User: Which surface is the minibinder meant to cover on this DUF7344 domain-containing protein from Natrialbaceae?

Target: MTEFPIVDENGIVRATPSADTVLELLANDRRRAVVAALDRHDENWMRVETLVERLSTTFETTEWKIELHHVHLPMLDDEGLVEYDDRNGTVRYYDCELVTDVLTAVERHAIG

Starting binder: SREERAAELMRLAIRFARRIPPDDEDAYSLARFLAGFLSEVVEEGGSEESRRIFRELDRAFRRYERRYERARRARQ

Modelled complex:
């Protein structure tokens, strides 16, 4: 089975989740939108408030914000794809080739 | 290579489609998007191997779709 490591900005491996774990992380529509927003961002970090603002046109603000803070960001943090700093309200995003491949596939066919 | 990544993604998508619970709408949507993307890859000049893998994905997805629709009707 091919490995899909999560790497930092220097190429150092943070985690090596199974492909099944990555697909499960990206199966949820809301969580997938969070990852896509982070993946598109110019820098590898963002304030959670900025993330909420970018996605607010897609999701209801109140309920979605609760899920973001208590479900989605913690799940992504647990697997090493992000570093979620709840105290400071920041999130740092790390690279994974499988994640990028899945997001690319969805993007090409979500519109069609 | 891009071709190797596409083949691996196809194999992973087949395993994922076979495991999707019939009441998981989000997983259903992801599987549908992956199936569409992989169909496009095959149509763009996929190898014989890619076409075989896509046929397996198509069969797995159709079986899942029938299970999903059956479960949805049972909930009505």
């Amino acid at each position: 089975m091919t490995e899909f490591p999560i790497v930092d900005e220097n190429g150092i491996v943070r985690a090596t989740p199974s492909a099944d774990t990555v697909l499960e992380l990206l199966a949820n529509d809301r969580r997938r939108a969070v990852v896509a927003a982070l993946d598109r961002h110019d820098e590898n970090w963002m304030r959670v408030e900025t993330l909420v603002e970018r996605l607010s046109t897609t999701f209801e603000t109140t309920e979605w914000k609760i899920e973001l803070h208590h479900v989605h960001l913690p799940m992504l943090d647990d697997e090493g794809l992000v570093e979620y700093d709840d105290r400071n309200g920041t999130v740092r995003y790390y690279d994974c080739e499988l994640v990028t491949d899945v997001l690319t596939a969805v993007e090409r066919h979500a519109i069609g | 290579s891009r071709e190797e990544r596409a083949a691996e993604l196809m194999r992973l998508a087949i395993r994922f489609a076979r495991r999707i619970p019939p009441d998981d709408e989000d997983a259903y949507s992801l599987a549908r998007f992956l199936a569409g993307f992989l169909s496009e890859v095959v149509e763009e000049g996929g190898s014989e191997e890619s076409r075989r893998i896509f046929r397996e994905l198509d069969r797995a997805f159709r079986r899942y779709e029938r299970r999903y629709e059956r479960a949805r009707r049972a909930r009505q």

Model: A mostly helical face, formed by target residues A19 to R32 and E97 to A110, plus F4 on a loop. It mixes nonpolar side chains such as L23 and V102 with charged ones such as D20, D101 and R108. Every structure and binding outcome here is computed, not measured. The starting binder, our first parent, cannot be placed reliably on the target, so its contacts are unknown.

User: If L12Y in binder helix 1 and E40K in helix 2 were made, would binding suffer?

Model: Yes, predicted binding suffers. With an added aromatic ring and a reversed charge, the binder still has no dependable placement, so contacts cannot explain why.

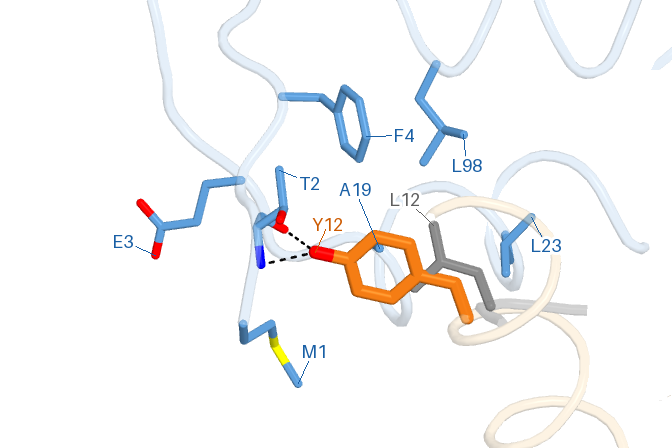
L12Y near target F4, A19, L23 and L98, with the old side chain gray, the new one orange and target residues blue. Here and below, any dashes link polar atoms that lie close in one sampled model; only those that persist from model to model count as bonds in the text.

User: True or false: L30F with G36D, both in helix 2, would boost affinity.

Model: False; predicted affinity goes down. The replacements add bulk and negative charge, but the binding position stays uncertain and neither can be singled out.

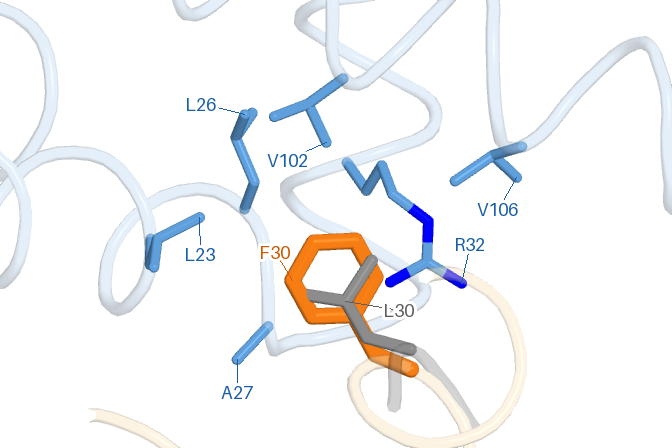
L30F beside target L23, L26, A27, R32, V102 and V106.

User: How do R5N and E8Q in helix 1, with L34F in helix 2, look for binding?

Model: Poor; modelled binding deteriorates. Two charged side chains become neutral amides and a leucine becomes aromatic, with no trustworthy interface to interpret.

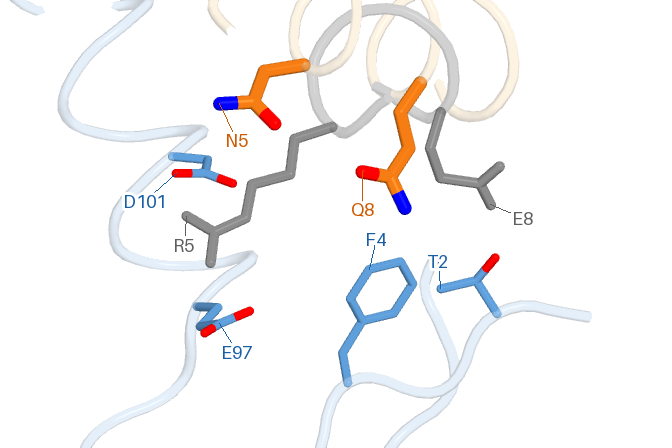
R5N and E8Q with target T2, F4, E97 and D101.

User: Rate R2Y in helix 1 with D26T in helix 2: helps, hurts, or neutral?

Model: Hurts, by prediction. Both replacements remove a charge, and where the binder sits remains unresolved.

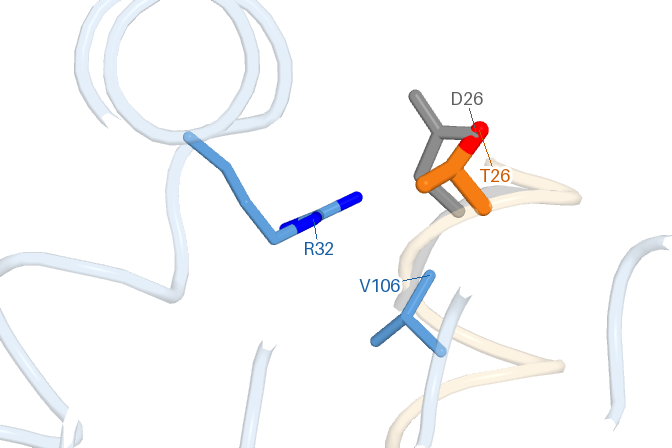
D26T near target R32 and V106, with the old binder laid onto the new pose.

User: Would binding suffer with R5F in helix 1 and G36I in helix 2?

Model: Yes, it is expected to. This extra hydrophobic surface does not settle the binder on the target.

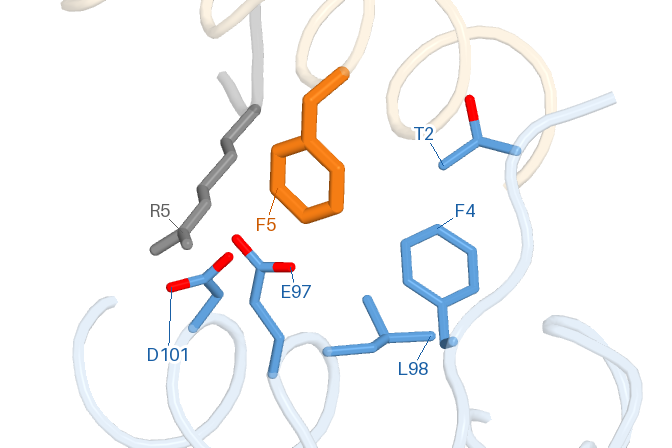
R5F with target T2, F4, E97, L98 and D101.

User: True or false: R5K in helix 1 plus F37L in helix 2 would raise affinity.

Model: False; computed affinity falls, although one replacement keeps its charge and the other stays hydrophobic. No reliable contacts offer a reason, and the starting design remains the parent.

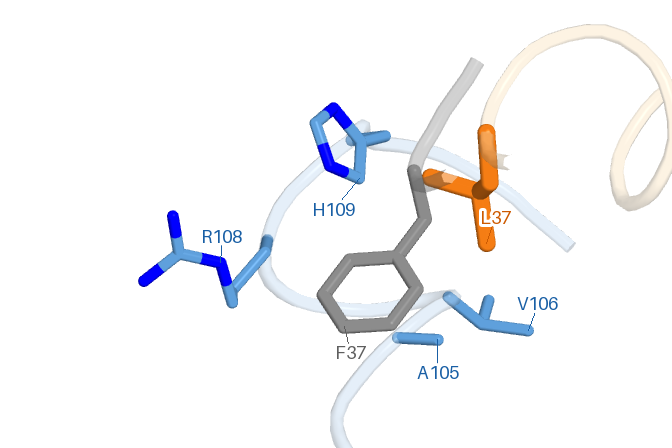
F37L beside target A105, V106, R108 and H109.

User: How does L12P alone, in helix 1, look?

Model: Very promising: predicted binding improves greatly, and this becomes the parent. The binder now has a well-defined placement, with its P12 against target A19. Proline usually disrupts helices, but its compact ring may fit here better than leucine, or reshape helix 1 so that its neighbours meet the target.

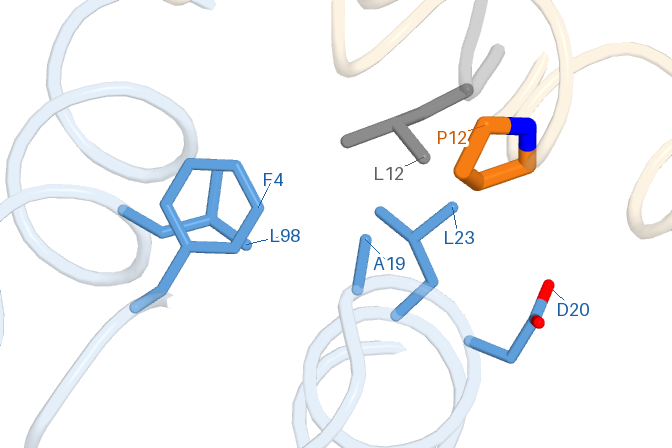
L12P among target F4, A19, D20, L23 and L98.

User: Rate A27L with L30M, in helix 2. Binder A27 shares a backbone hydrogen bond with the target's own A27, and binder L30 rests on target L26 and A27.

Model: It hurts badly in the prediction, and the placement becomes uncertain again. Leucine may crowd the close backbone approach, or flexible methionine may fit less well; this trial cannot separate them.

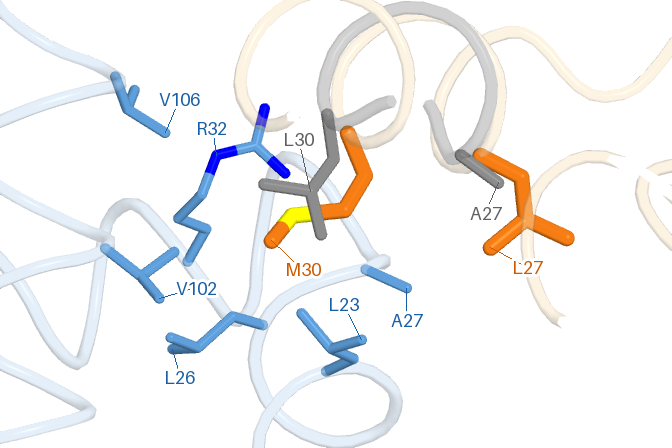
L30M and A27L with target L23, L26, A27, R32, V102 and V106.

User: Binder P12 touches target A19, and binder F37 lies on target A105. If P12E and F37K were made, would binding suffer?

Model: Yes, predicted binding suffers severely, and no dependable interface remains. Both replacements bring charge to nonpolar contacts, which is probably costly, and any shaping by proline goes too.

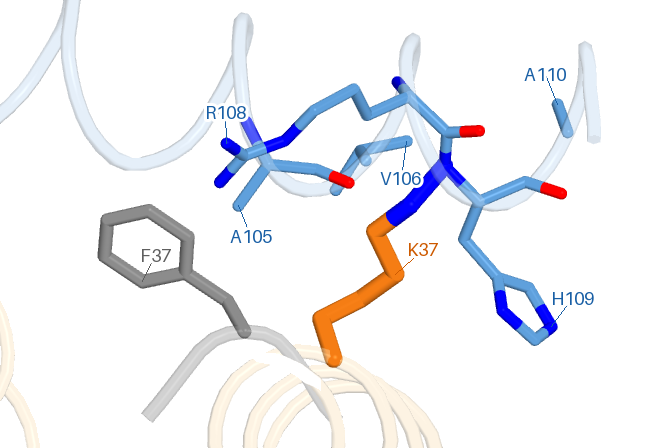
F37K near target A105, V106, R108, H109 and A110.

User: Binder R15, in helix 1, forms a salt bridge with target D20, while binder A27 has its backbone bond. True or false: R15Y with A27L would boost affinity.

Model: False; expected affinity drops sharply, and the binder has no clear position. Tyrosine cannot keep the salt bridge, but A27L also features in an earlier large loss, so either could be responsible.

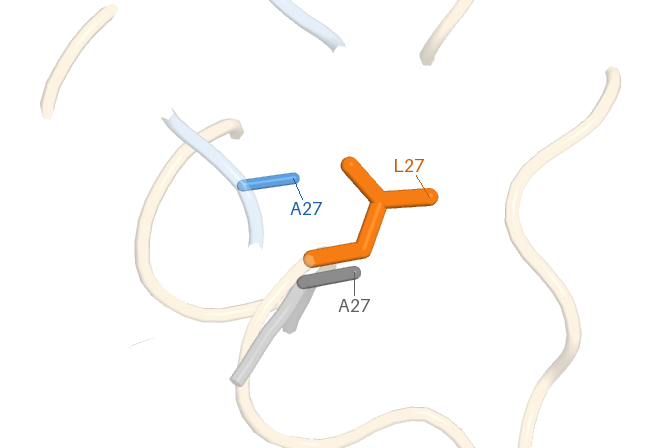
Binder replacement A27L beside target A27.

User: How does L9S look? That helix 1 leucine leans on target L98.

Model: Very poor; modelled binding deteriorates greatly, leaving the placement in doubt. Small, polar serine probably removes hydrophobic support, whether at the interface or within the binder itself.

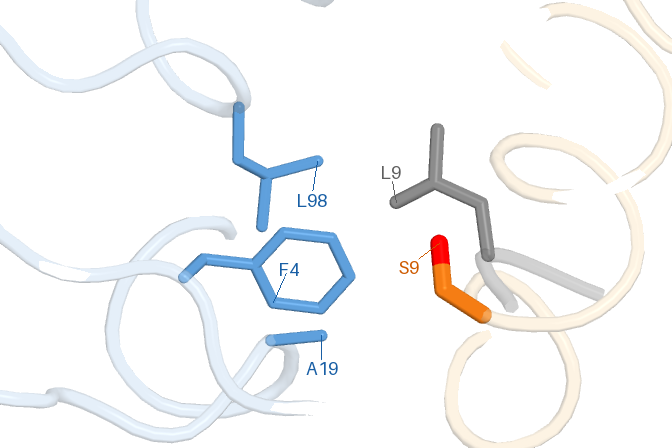
L9S near target F4, A19 and L98, with the variant laid onto the earlier design's pose.

User: Rate R2K with R5Q. Binder R2 is near the like-charged target R108, and binder R5 forms salt bridges with target E97 and D101, also pressing against the latter.

Model: It hurts predicted binding heavily, with no credible placement left. Lysine keeps its position positive whereas glutamine cannot form salt bridges, so R5Q is the likelier cause, though it is not tested alone.

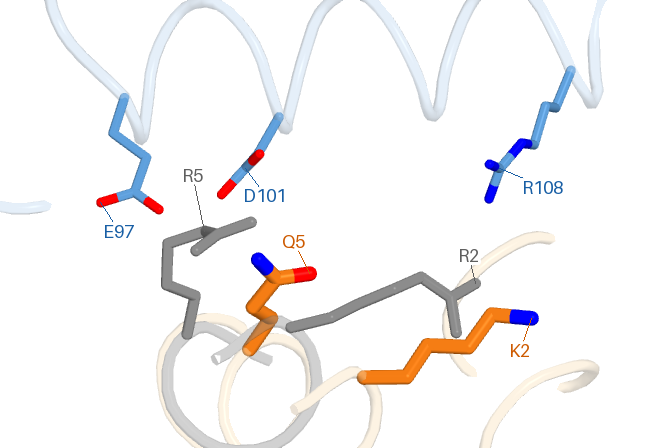
R5Q and R2K with target E97, D101 and R108.

User: Binder E8 touches target T2 and F4, hydrogen bonding to T2. Binder F33, in helix 2, covers target V106, H109 and A110. Would binding suffer with E8R and F33Y?

Model: No, it is actually predicted to improve, giving a new parent. Binder R8 keeps the F4 contact but not T2, and Y33 covers the same patch, while binder E40 loses a hydrogen bond to target H109. Arginine may suit the acidic surroundings better, but the credit cannot be divided.

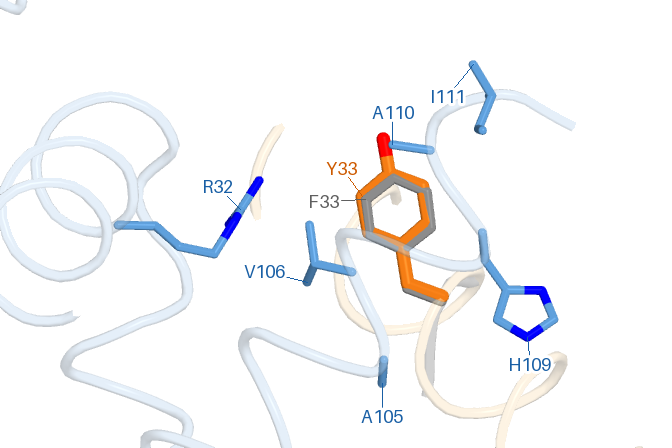
F33Y among target R32, A105, V106, H109, A110 and I111.

User: True or false: R15K, at the salt bridge to target D20, would boost affinity.

Model: False; computed affinity goes down. Lysine keeps the bridge and also lies against D20, so the contacts do not explain the loss. Arginine's longer reach and broader charged tip may matter.

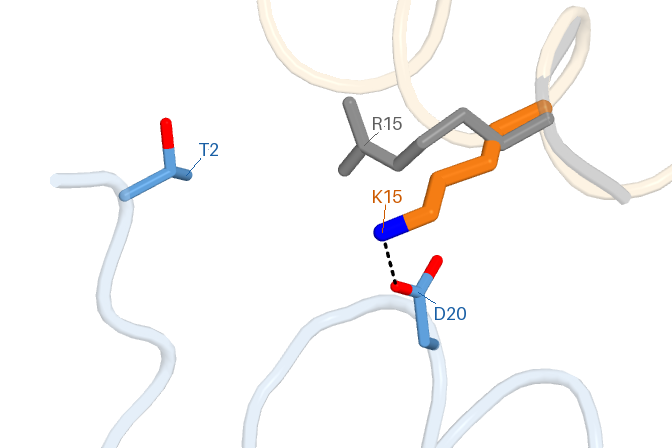
R15K with target T2 and D20.

User: How do A35V in helix 2 and E69L in helix 3 look? Neither old residue touches the target consistently.

Model: Promising: predicted binding improves, and both are carried forward. Neither new residue makes a lasting target contact, and binder A27 loses its backbone bond, so the interface offers no explanation. Better packing within the binder is one possibility.

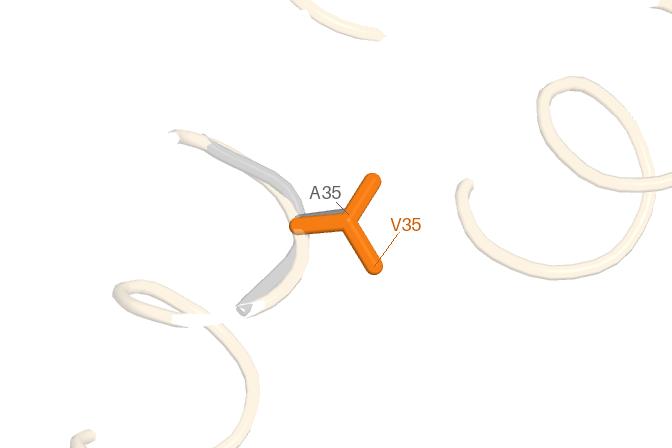
A35V, with no target residue close enough to be drawn.

User: Rate F16L with R19F, in helix 1. Binder F16 sits on target L23 and A27, and binder R19 forms a salt bridge with target D20.

Model: It hurts greatly, by prediction. Binder L16 only grazes L23, F19 finds no stable partner, and binder L34 leaves target V102. New contacts from binder R8, P12 and R15 to target D101, L23 and D20, respectively, do not compensate. The lost aromatic cover, the lost salt bridge or both are probably responsible.

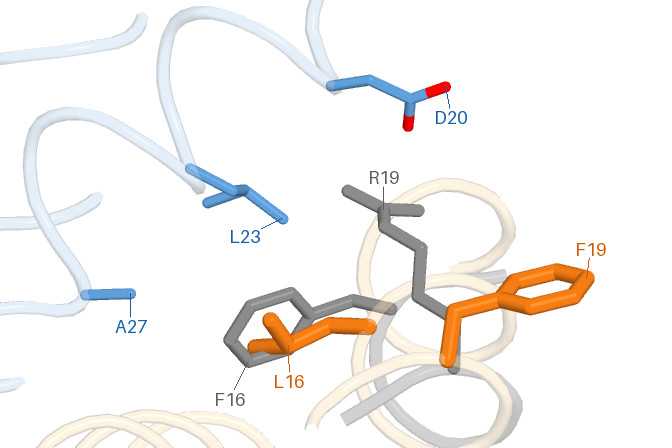
F16L and R19F beside target D20, L23 and A27.

User: Binder E3 and A7, in helix 1, have no regular target contact, and G36 just brushes target H109. If E3D, A7I and G36A were made, would binding suffer?

Model: No, modelled binding improves, and this becomes the parent. Binder A36 settles against H109 and binder F37 reaches target T104 and R108, while binder L9 and L34 lose touch with target L98 and L23, respectively. Alanine may fill a small gap and steady helix 2, though the other replacements could contribute.

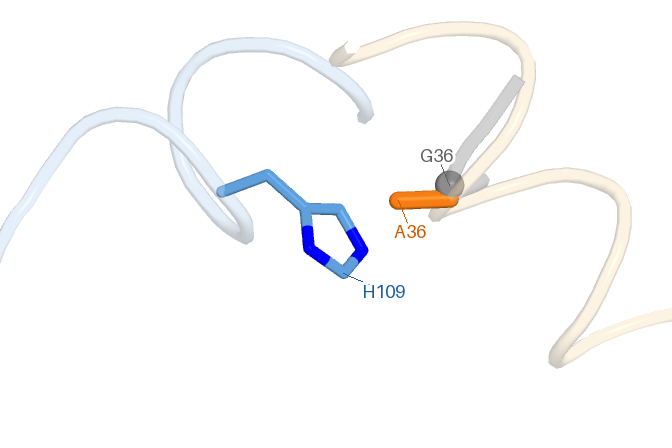
G36A next to target H109.

User: Binder R8 now rests on target F4 and forms a salt bridge with target E97. True or false: R8K would boost affinity.

Model: False; predicted affinity stays about level, and the parent is kept. Lysine preserves both contacts and adds target T2, while binder R5 gains packing and a salt bridge with E97, and binder E40 meets target H109. Either long, positive side chain seems adequate here.

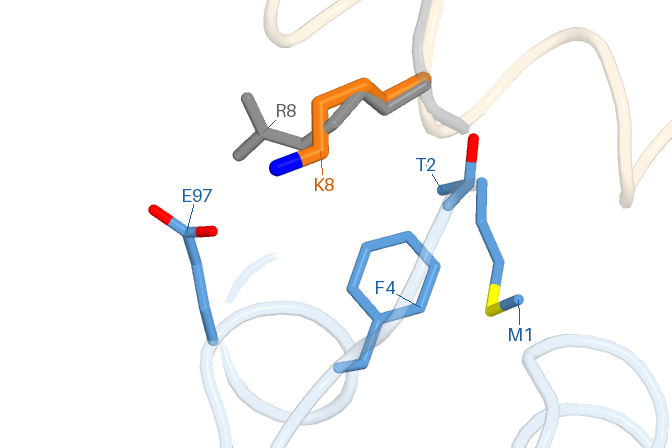
R8K with target M1, T2, F4 and E97.

User: How does R15E with L30F look? Binder R15 pairs with target D20, and binder L30 touches target A27.

Model: Very poor; computed binding deteriorates sharply. Binder E15 hardly reaches D20. Binder F30 spreads over target L23, L26, A27, R32, V102 and V106, but binder F37 loses target T104 and R108. Repulsion between the acids is plausible, and the larger ring may also displace helix 2 despite its wider contact.

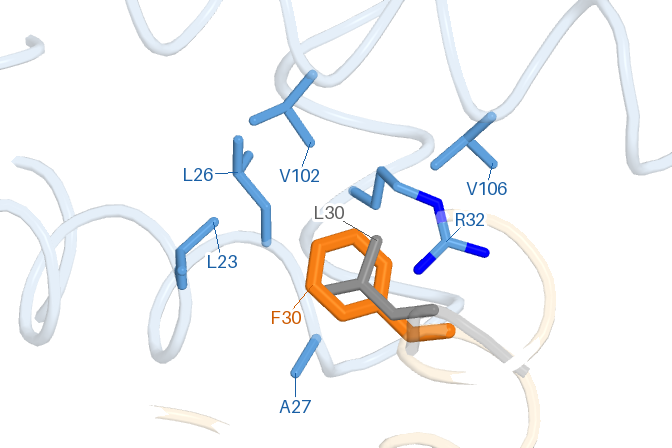
L30F among target L23, L26, A27, R32, V102 and V106.

User: Which design is best overall?

Model: The parent carrying E3D, A7I, E8R, L12P, F33Y, A35V, G36A and E69L. It is predicted to bind far better than the start, with a confidently modelled interface.

Its sequence: SRDERAIRLMRPAIRFARRIPPDDEDAYSLARYLVAFLSEVVEEGGSEESRRIFRELDRAFRRYERRYLRARRARQ

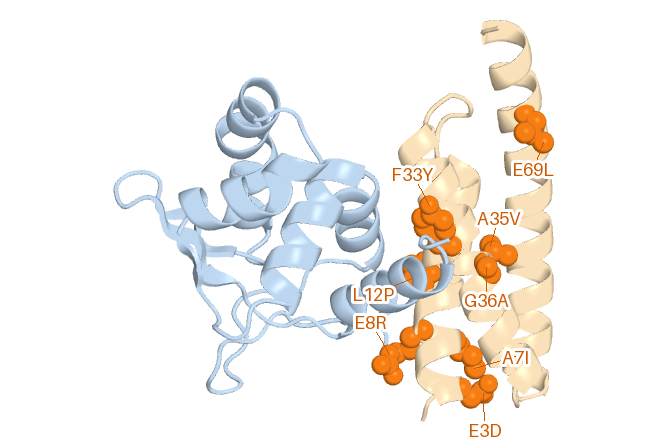
The whole final complex, with the target pale blue, the binder pale orange and side chains that differ from the start as orange spheres.

User: What does this target want from a binder?

Model: The predictions favor positive side chains along helix 1, facing the target's acids: binder R5 with D101, R8 with E97, R15 with D20, and R19 with D20 and E24. Lysine serves about equally at position 8, but arginine is preferred at 15. Among these charges, they favor compact P12 against target A19, the clearest single gain, and aromatic F16 over target L23 and A27. Binder L9 is worth keeping, although its direct contact does not persist.

Helix 2 supplies mostly hydrophobic cover: binder L30 on target A27, L34 on V102, small A36 on H109, and aromatic Y33 and F37 along the target stretch from T104 to A110. At the edges, binder D26 hydrogen bonds to the backbone of target D29 despite their like charges, and binder E40 engages target R108 and H109.

The predictions argue against serine at binder position 9. Less certainly, since these changes come only in combinations, they also disfavor removing the positive charge at 5, 15 or 19, putting charge at 12 or 37, shrinking 16, and adding bulk at 27 or 30.